# Nanobody substitutions against an AbiEii/AbiGii toxin family protein

The target is a nucleotidyl transferase AbiEii/AbiGii toxin family protein from Pseudomonadota.

Target sequence: MARKPAVPDWETLLAQAAILQTEVPGAVLVGGTAAALHAGHRISFDHDHVIRDLGRNYGAAIAALESIAGWRTQRRVRGKLVLGGIHGIDAGLRNQRRSQPLETTSISLKNGAKLRIPTVAEMLRIKAFLVVERNATRDYLDVAALSHHLGLRDSTKALGRMSDLYAQFAGEGGDMLVSLAVKLANPDPYDLTEVDLSEYKGIIAPWNHWHAVQAQCRALAVALLKAAPPASPPGAGKNS

Starting nanobody, numbered sequentially rather than by an antibody scheme: EVQLVESGGGLVQAGGSLRLSCVASGINIKGDIMAWYRQPPGNERDWVATITDDDTDYADSVKGRFTVSRDNAKNTLYLQMNSLEPEDTATYYCWDLMGRIWGQGTLVTVSS

Modelled complex:
């Protein structure tokens, strides 16, 4: 007789993340769970970690992950990622793609363990980058909630750093910050018709309504233009 | 070709008024987030005003004196500048977010 899969509560999921960080020093929990820990707008059951220099330490990282009770490796790409699960809950360890370290903070769990996550400002930058790169409904949701939590003034200060921190990911004709502002001004995620925000676990008003997510994103785009002029292309005032 | 062309700048005495125009071609500005910026001599470019479909907003230094508006039929953004002060001296630029484009600028000089 097969055992019923356990339905993890959020405390169990966070304790698993802390165990991963003990085994893999320098790992930082990112993704929807870290966004939810800051903004409280939803619950996420995924473990997404990043670490610097995964390529240099790849073999040791895999060995450490596979020593975790209940770990099962599902996919690996040398130097880039290891995906798997802990007791059937999806978890991943990815190479940090940007060169500069993440700005982090530590939170205390109920069991006394510490969990390393990005600061609110850094989590906002990470999710804003995913808005540009992935254009998914949940990325806009998380940007809206994080920016509301932080406030528009502090959000634009945080996001102003993206031109420098993510310069390597801007296309030939664009500034990362301008690309972000365009996406935020008129959100059009690829999966909008497939997602019902009201069905997200722990979702709270107003974020259960797409219109509220759109309004916050648009307000953030306006605030970005106000806080810093967009970078001029070479030959400012000319267009091709 | 997408282009923004500012006009209406010039020399004006303190207390005077000017209206700047930003004519767009190659894009439709209806519904776009658009803004005016200014660059004082020897200084960085500063935000002046923003317009959306639903709202306008202004830098504190110009609030109550400047008004941004747009005429969709003429595909033109305006900046009405009243009660001009010498510190308003700058090259004024318009920006269209969706087009990712600056105009070439128009110089406003306010003499004391």
């Amino acid at each position: 007789m097969a055992r019923k899969p356990a339905v993890p509560d959020w405390e169990t999921l966070l304790a698993q993340a802390a165990i991963l960080q003990t085994e893999v020093p320098g790992a930082v929990l990112v993704g929807g769970t870290a966004a939810a820990l800051h903004a409280g707008h939803r619950i996420s059951f995924d473990h997404d970690h990043v670490i610097r220099d995964l390529g240099r330490n790849y073999g040791a990282a895999i060995a450490a992950l596979e020593s975790i009770a209940g770990w099962r490796t599902q996919r690996r790409v040398r130097g880039k990622l290891v995906l798997g699960g802990i007791h059937g809950i999806d978890a991943g360890l990815r190479n940090q793609r940007r060169s500069q370290p993440l700005e982090t903070t530590s939170i205390s769990l109920k069991n006394g363990a510490k969990l390393r996550i990005p600061t609110v400002a850094e989590m906002l930058r990470i999710k804003a980058f995913l808005v540009v790169e992935r254009n998914a409904t949940r990325d806009y949701l998380d940007v809206a909630a994080l920016s509301h939590h932080l406030g528009l003034r502090d959000s634009t200060k945080a996001l102003g750093r993206m031109s420098d921190l993510y310069a390597q990911f801007a296309g030939e004709g664009g500034d990362m910050l301008v690309s972000l502002a365009v996406k935020l001004a008129n959100p059009d995620p690829y999966d909008l018709t497939e997602v019902d925000l009201s069905e997200y676990k722990g979702i709270i008003a107003p974020w259960n309504h797409w219109h509220a997510v759109q309004a916050q994103c648009r307000a953030l785009a306006v605030a970005l233009l106000k806080a810093a002029p967009p970078a001029s292309p070479p030959g400012a005032g000319k267009n091709s | 070709e997408v282009q923004l062309v500012e006009s209406g700048g010039g020399l004006v005495q303190a207390g005077g008024s000017l209206r700047l125009s930003c004519v767009a071609s190659g894009i439709n500005i209806k519904g776009d987030i658009m803004a005016w910026y200014r660059q004082p001599p020897g200084n960085e470019r500063d935000w002046v005003a923003t317009i959306t479909d639903d709202d306008t907003d202004y830098a504190d230094s110009v609030k109550g004196r400047f008004t941004v508006s747009r005429d969709n039929a003429k595909n033109t953004l305006y900046l009405q500048m009243n009660s001009l002060e010498p510190e308003d001296t700058a090259t004024y630029y318009c920006w269209d977010l969706m087009g990712r484009i600056w105009g070439q600028g128009t110089l406003v000089t306010v003499s004391s």

Every structure and outcome here comes from a computer prediction, and none has been measured in a laboratory.

## CDR3 and its neighboring loops

What does M98Y do in CDR3, where the binder's methionine rests against target V182?

Prediction: The substitution is harmful, so the starting design remains the current lead. The tyrosine only grazes target A185, N186 and R218, while binder I33 loses target V222 and binder R100 loses target V182. A rigid ring may fit this spot poorly and disturb the packing nearby.

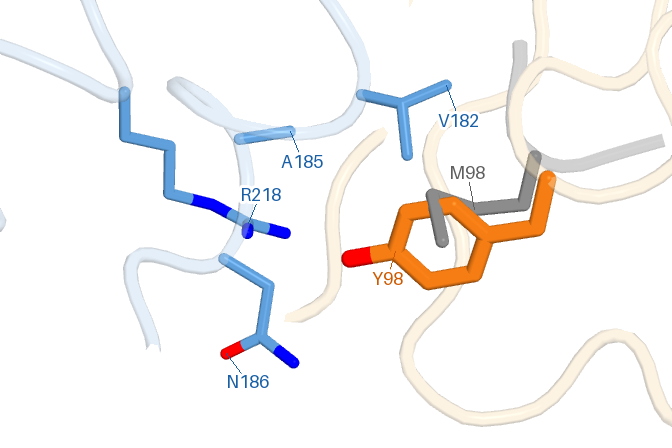
M98Y near target V182, A185, N186 and R218, with the old side chain gray, the new one orange and target residues blue. Only one of the repeated predictions is pictured each time, with dashes for its possible hydrogen bonds; the text counts only contacts that most of the models share.

What follows from G31Y, at a CDR1 glycine whose backbone hydrogen-bonds to target R218?

Prediction: The calculation disfavors this mutant and cannot place it reliably on the target. Glycine allows backbone shapes that other residues resist, so tyrosine may distort the loop.

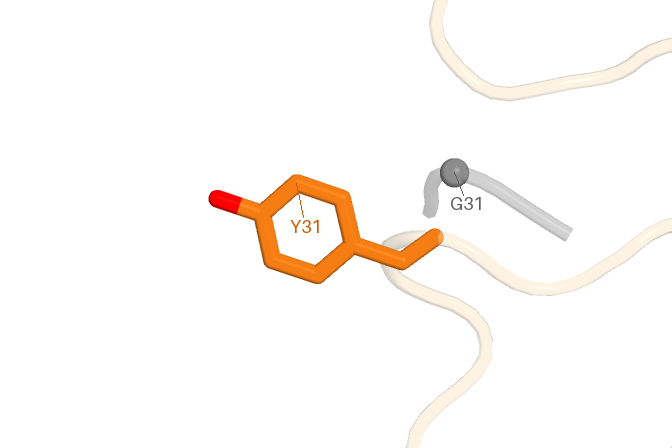
G31Y, with no target residue close enough to be drawn.

How does G31Q+T52E+L97V+R100V fare? In the current lead, G31 bonds to target R218 and T52 brushes target R218 and V222. L97 sits against target A181, V182 and L225, while R100 lies along target V178, S179 and V182, hydrogen-bonding to the serine.

Prediction: The result is a large predicted loss, with no dependable binding arrangement. Valine is shorter than either CDR3 residue it replaces and cannot form arginine's side-chain hydrogen bond. That may contribute, but the substitutions cannot be judged separately.

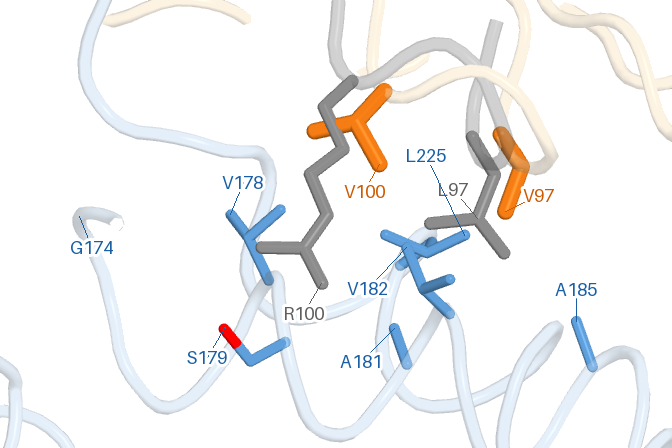
L97V and R100V near target V178, S179, A181, V182 and L225.

## CDR2 and accompanying CDR3 positions

What is the effect of D54V+D57E+M98Q+G99A? Binder D57 forms a salt bridge with target K226 and M98 touches target V182, whereas D54 and G99 have no lasting contact.

Prediction: The combination is harmless but brings no gain, and it is not carried forward. E57 keeps the salt bridge, while V54, Q98 and A99 make no steady contact. Binder I33 also loses target R218 and V222. Keeping the negative charge probably makes D57E a mild change, and the methionine's contact appears dispensable in this setting.

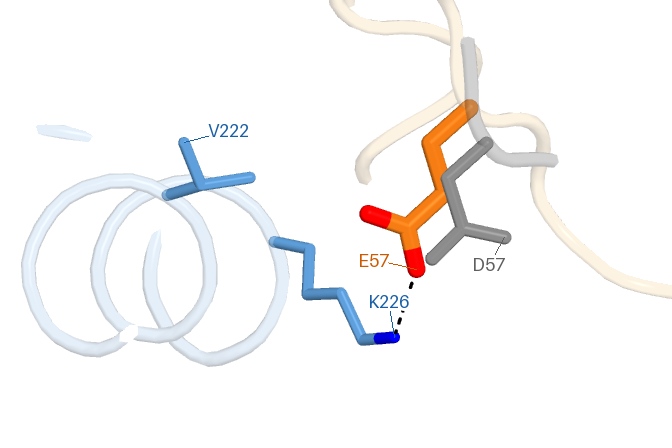
D57E beside target V222 and K226.

What happens with T50P+D53T+R100G+I101E? In CDR2, T50 rests on target V222 and D53 skims target R218. In CDR3, R100 engages target V178, S179 and V182, and I101 meets target N239.

Prediction: This mutant is strongly disfavored, and its position on the target becomes uncertain. Glycine removes the whole arginine side chain, proline restricts the backbone, and glutamate puts a charge where a hydrocarbon was. Any of these could matter.

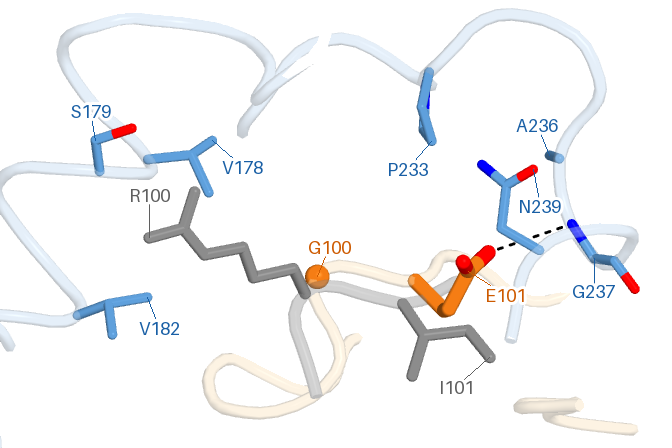
R100G and I101E near target V178, S179, V182 and N239.

What comes of D54T alone, at a CDR2 aspartate with no steady target contact?

Prediction: It is predicted to be helpful, and this mutant becomes the current lead. T54 makes no steady contact either, so direct contacts do not explain the gain. In this design, neighboring D53 forms a salt bridge with target R218, which binder G31 now only grazes. Removing a charge may let the loop settle differently.

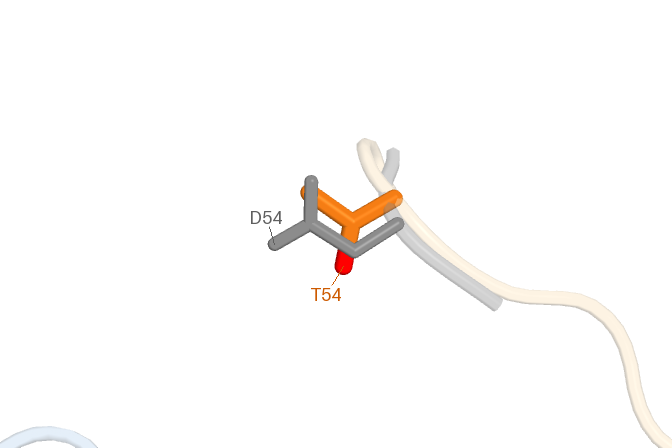
D54T, with no target residue within drawing range.

How does the current lead respond to D53Y+T54V+D57T+R100Y? D53 and D57 form salt bridges with target R218 and K226 respectively, T54 has no steady partner, and R100 contacts target V178, S179 and V182.

Prediction: The combination is very harmful, and no trustworthy complex emerges. It removes the acids facing the target's basic residues and swaps the flexible arginine for a ring. Lost charge pairing and lost CDR3 contacts are both plausible causes.

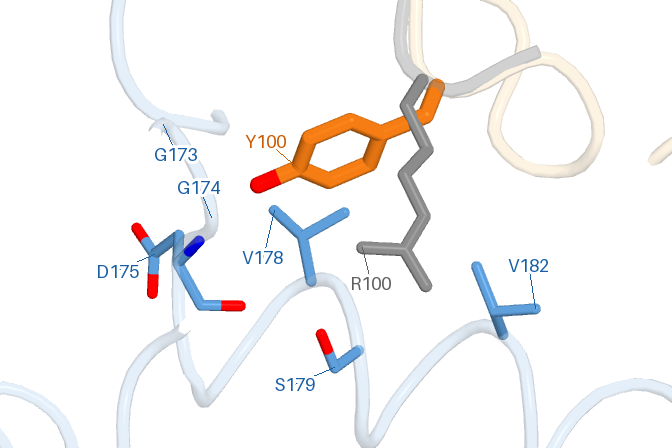
R100Y, overlaid on the earlier design's pose, near target G173, D175, V178, S179 and V182.

## Around the target's A181 and V182

What does L97K do, where the binder's leucine nestles against target A181, V182 and L225?

Prediction: A large loss is predicted, and the nanobody has no reliable placement. These target side chains are all nonpolar, so lysine would probably have to shed water without finding a partner for its charge.

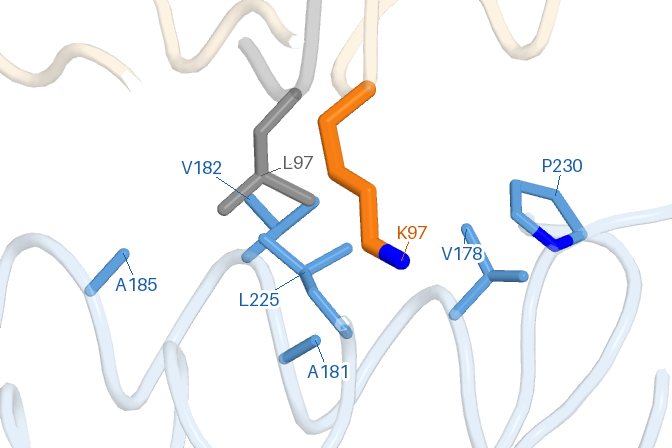
L97K among target V178, A181, V182, A185, L225 and P230.

And L97F, which puts an aromatic ring in place of that same leucine?

Prediction: This too is strongly disfavored, leaving the new contacts unresolved. Phenylalanine is hydrophobic like leucine, so hydrophobicity alone seems insufficient. The space between target A181, V182 and L225 is probably too tight for a broad, rigid ring.

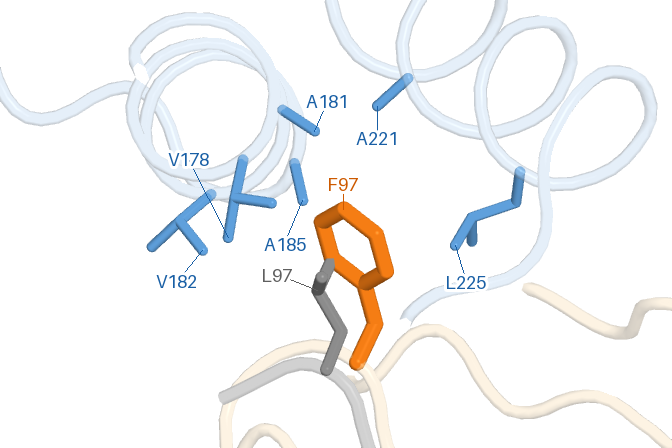
L97F among target V178, A181, V182, A185, A221 and L225.

Where does D32N+M98Q+G99A+R100E leave the design? D32 and G99 have no steady contacts, M98 leans on target V182, and R100 spans target V178, S179 and V182.

Prediction: The mutant shows a large predicted loss and no well-defined complex. M98Q and G99A were tolerated in an earlier combination, which casts suspicion on R100E or D32N. Shortening the arginine and reversing its charge is a plausible cause, though this mutant does not isolate it.

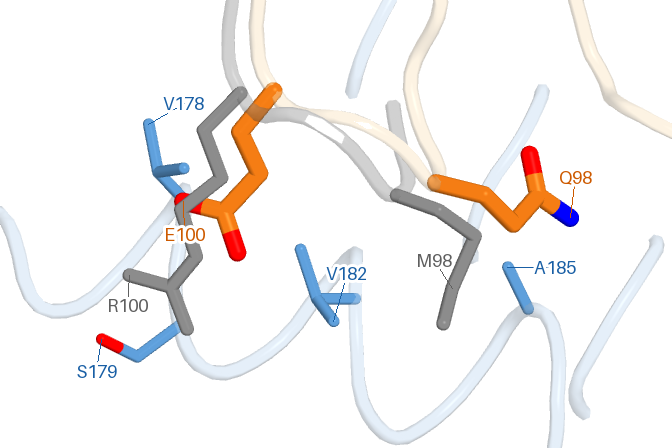
R100E and M98Q near target V178, S179, V182 and A185.

What about T50D+D53F+D57E+L97F? T50 lightly touches target V222, D53 and D57 pair with target R218 and K226, and L97 lies against target A181, V182 and L225.

Prediction: The calculation strongly disfavors the set and finds no convincing way to seat it. L97F is very harmful on its own and may be enough to explain this. Placing an acid beside target V222 and removing the one that pairs with target R218 could add to the cost.

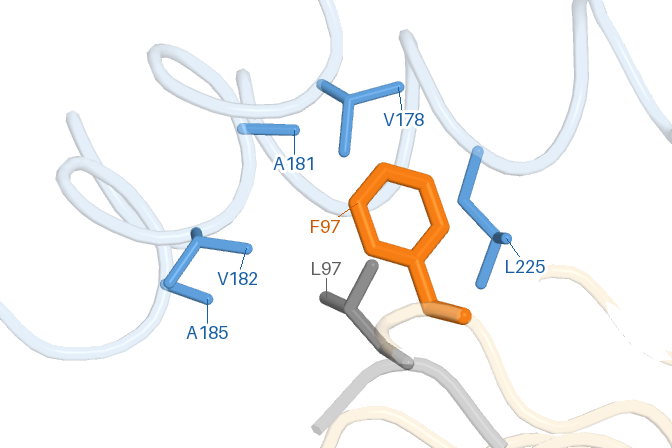
L97F beside target V178, A181, V182, A185 and L225.

## CDR1 and the CDR3 arginine

How does G31F fare, given that the glycine only grazes target R218 in the current lead?

Prediction: It is predicted to be very harmful. F31 finds no steady partner, and the binder's framework residues R45 and W102 both lose target P229. As with tyrosine, a bulky residue here may reshape CDR1 and shift how the nanobody sits.

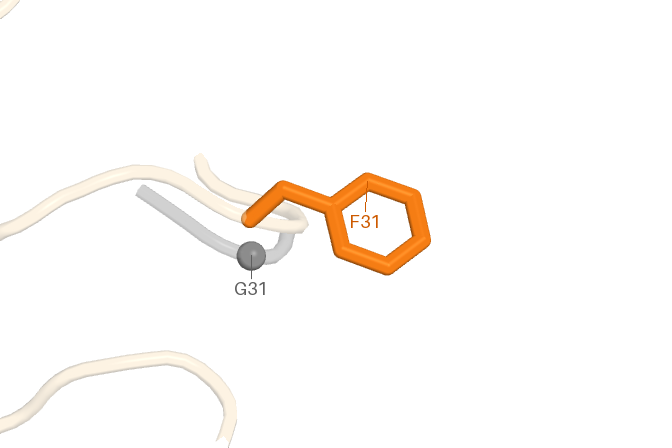
G31F, with no target residue near enough to appear.

What changes with I33H, at a CDR1 isoleucine that touches target A185 and R218?

Prediction: The outcome is a predicted loss. Histidine contacts target V222 and L225 instead, while binder R100 loses target V182 and binder W102 loses target P229. A polar ring probably suits this nonpolar surface poorly, even though it reaches it.

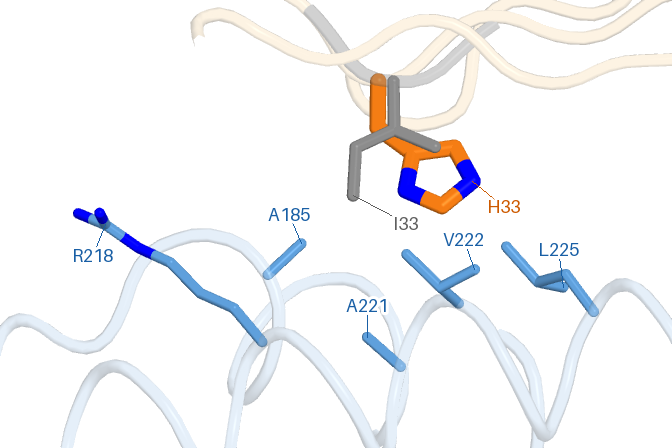
I33H near target A185, R218, A221, V222 and L225.

What does R100K do, where arginine lies across target V178, S179 and V182 and hydrogen-bonds to S179?

Prediction: Lysine is disfavored by the calculation. It still touches target V178 and V182 but loses S179. Binder R45 gains packing against target S232 and P233, while both R45 and W102 lose target P229. Since the charge is unchanged, arginine's reach and hydrogen-bonding group probably matter here.

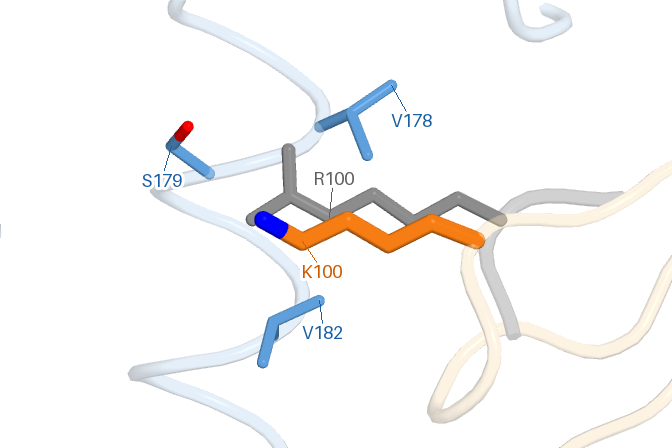
R100K beside target V178, S179 and V182.

What results from I33M, another replacement for the isoleucine against target A185 and R218?

Prediction: This is a predicted gain, and I33M joins D54T in the current lead. Methionine keeps target A185, gives up R218 and reaches A221, V222 and L225, although binder L97 loses its contact with L225. A flexible, nonpolar chain seems to follow this surface better than branched isoleucine or polar histidine.

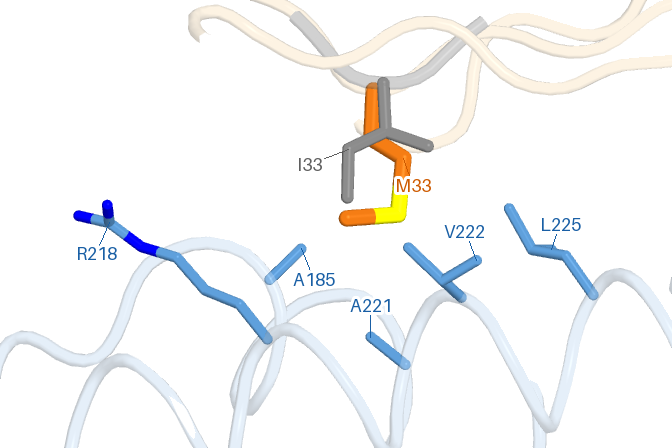
I33M near target A185, R218, A221, V222 and L225.

## The helical face from the target's V182 to K226

What is the effect of N28D+T50I+D57E+L97T? In the current lead, N28 has no steady contact, T50 rests on target V222, D57 only brushes that valine, and L97 meets target A181 and V182.

Prediction: The calculation favors this mutant, and it becomes the current lead. I50 covers target V222, L225 and K226, and E57 lies against K226 and forms a salt bridge with it. T97 retains target A181 and V182, while D28 has no steady partner. The added hydrocarbon at position 50 and the longer acid at 57 may supply the gain, with compact threonine tolerated at 97, but no single substitution can be credited.

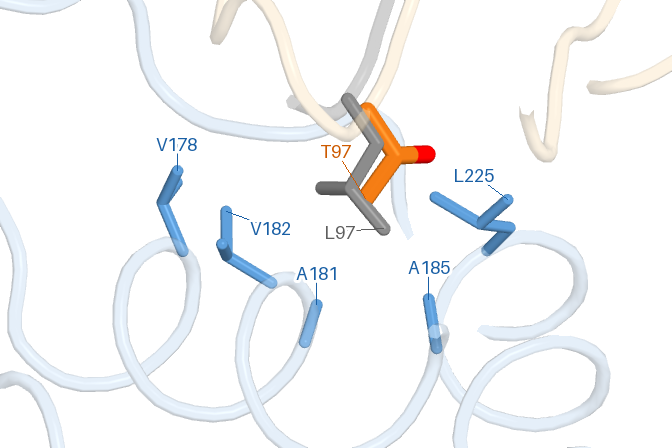
L97T among target V178, A181, V182, A185 and L225.

What happens with E57Y, where the glutamate both rests against target K226 and pairs with its charge?

Prediction: The substitution is harmless but offers no advantage, so the current lead keeps E57. Tyrosine lies against target V222 and K226 without a salt bridge. Its broader packing may offset the lost charge pairing.

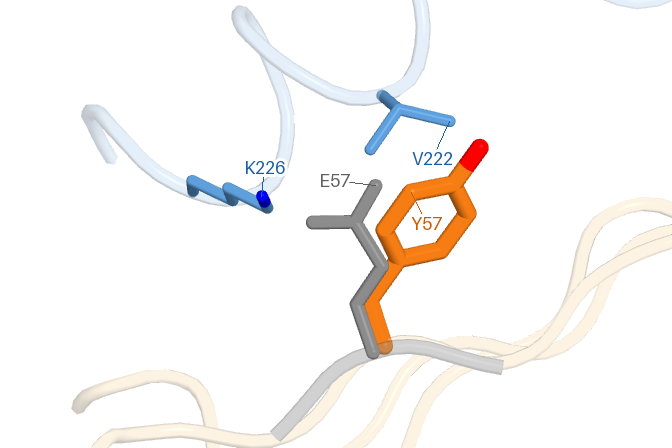
E57Y beside target V222 and K226.

## The whole interface

The best design overall carries N28D+I33M+T50I+D54T+D57E+L97T. It shows a large predicted gain over the starting nanobody, and its interface is modelled with confidence.

Final sequence: EVQLVESGGGLVQAGGSLRLSCVASGIDIKGDMMAWYRQPPGNERDWVAIITDTDTEYADSVKGRFTVSRDNAKNTLYLQMNSLEPEDTATYYCWDTMGRIWGQGTLVTVSS

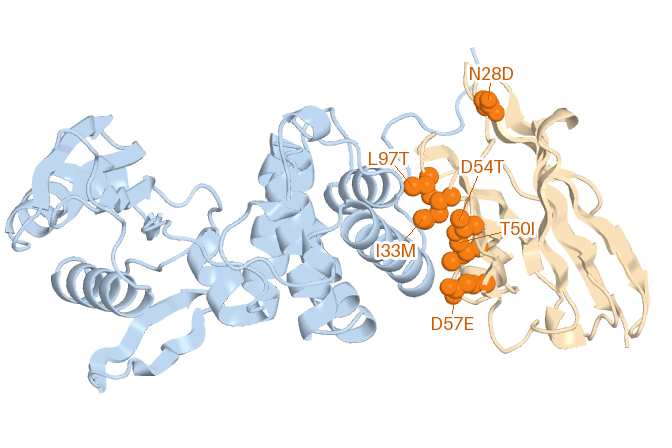
The final complex, with the target pale blue, the binder pale orange and side chains that differ from the start as orange spheres.

What does this target want from a binder?

The predictions favor nonpolar side chains against the target's helical face. Flexible methionine at binder position 33 spans target A185, A221, V222 and L225. Isoleucine at 50, tested only in combination, extends that cover to target K226. Position 97, against target A181 and V182, suits a modest, uncharged residue such as leucine or, in the final combination, threonine.

Around that patch, they favor arginine at 100, which lies along target V178 and V182 and hydrogen-bonds to target S179 and the backbone of G173. Binder D53 and E57 pair with target R218 and K226, although tyrosine serves about as well at 57. Threonine is preferred to aspartate at 54 despite making no steady contact. Binder Y37, R45, W95 and W102 gather around the target's P229–P230 loop, and binder W47 meets target K226, but none of these is varied.

The predictions argue against aromatic rings at binder positions 31 and 97, lysine at 97 or 100, histidine at 33 and tyrosine at 98. Every mutant that replaces R100 is disfavored, even the one that keeps its positive charge.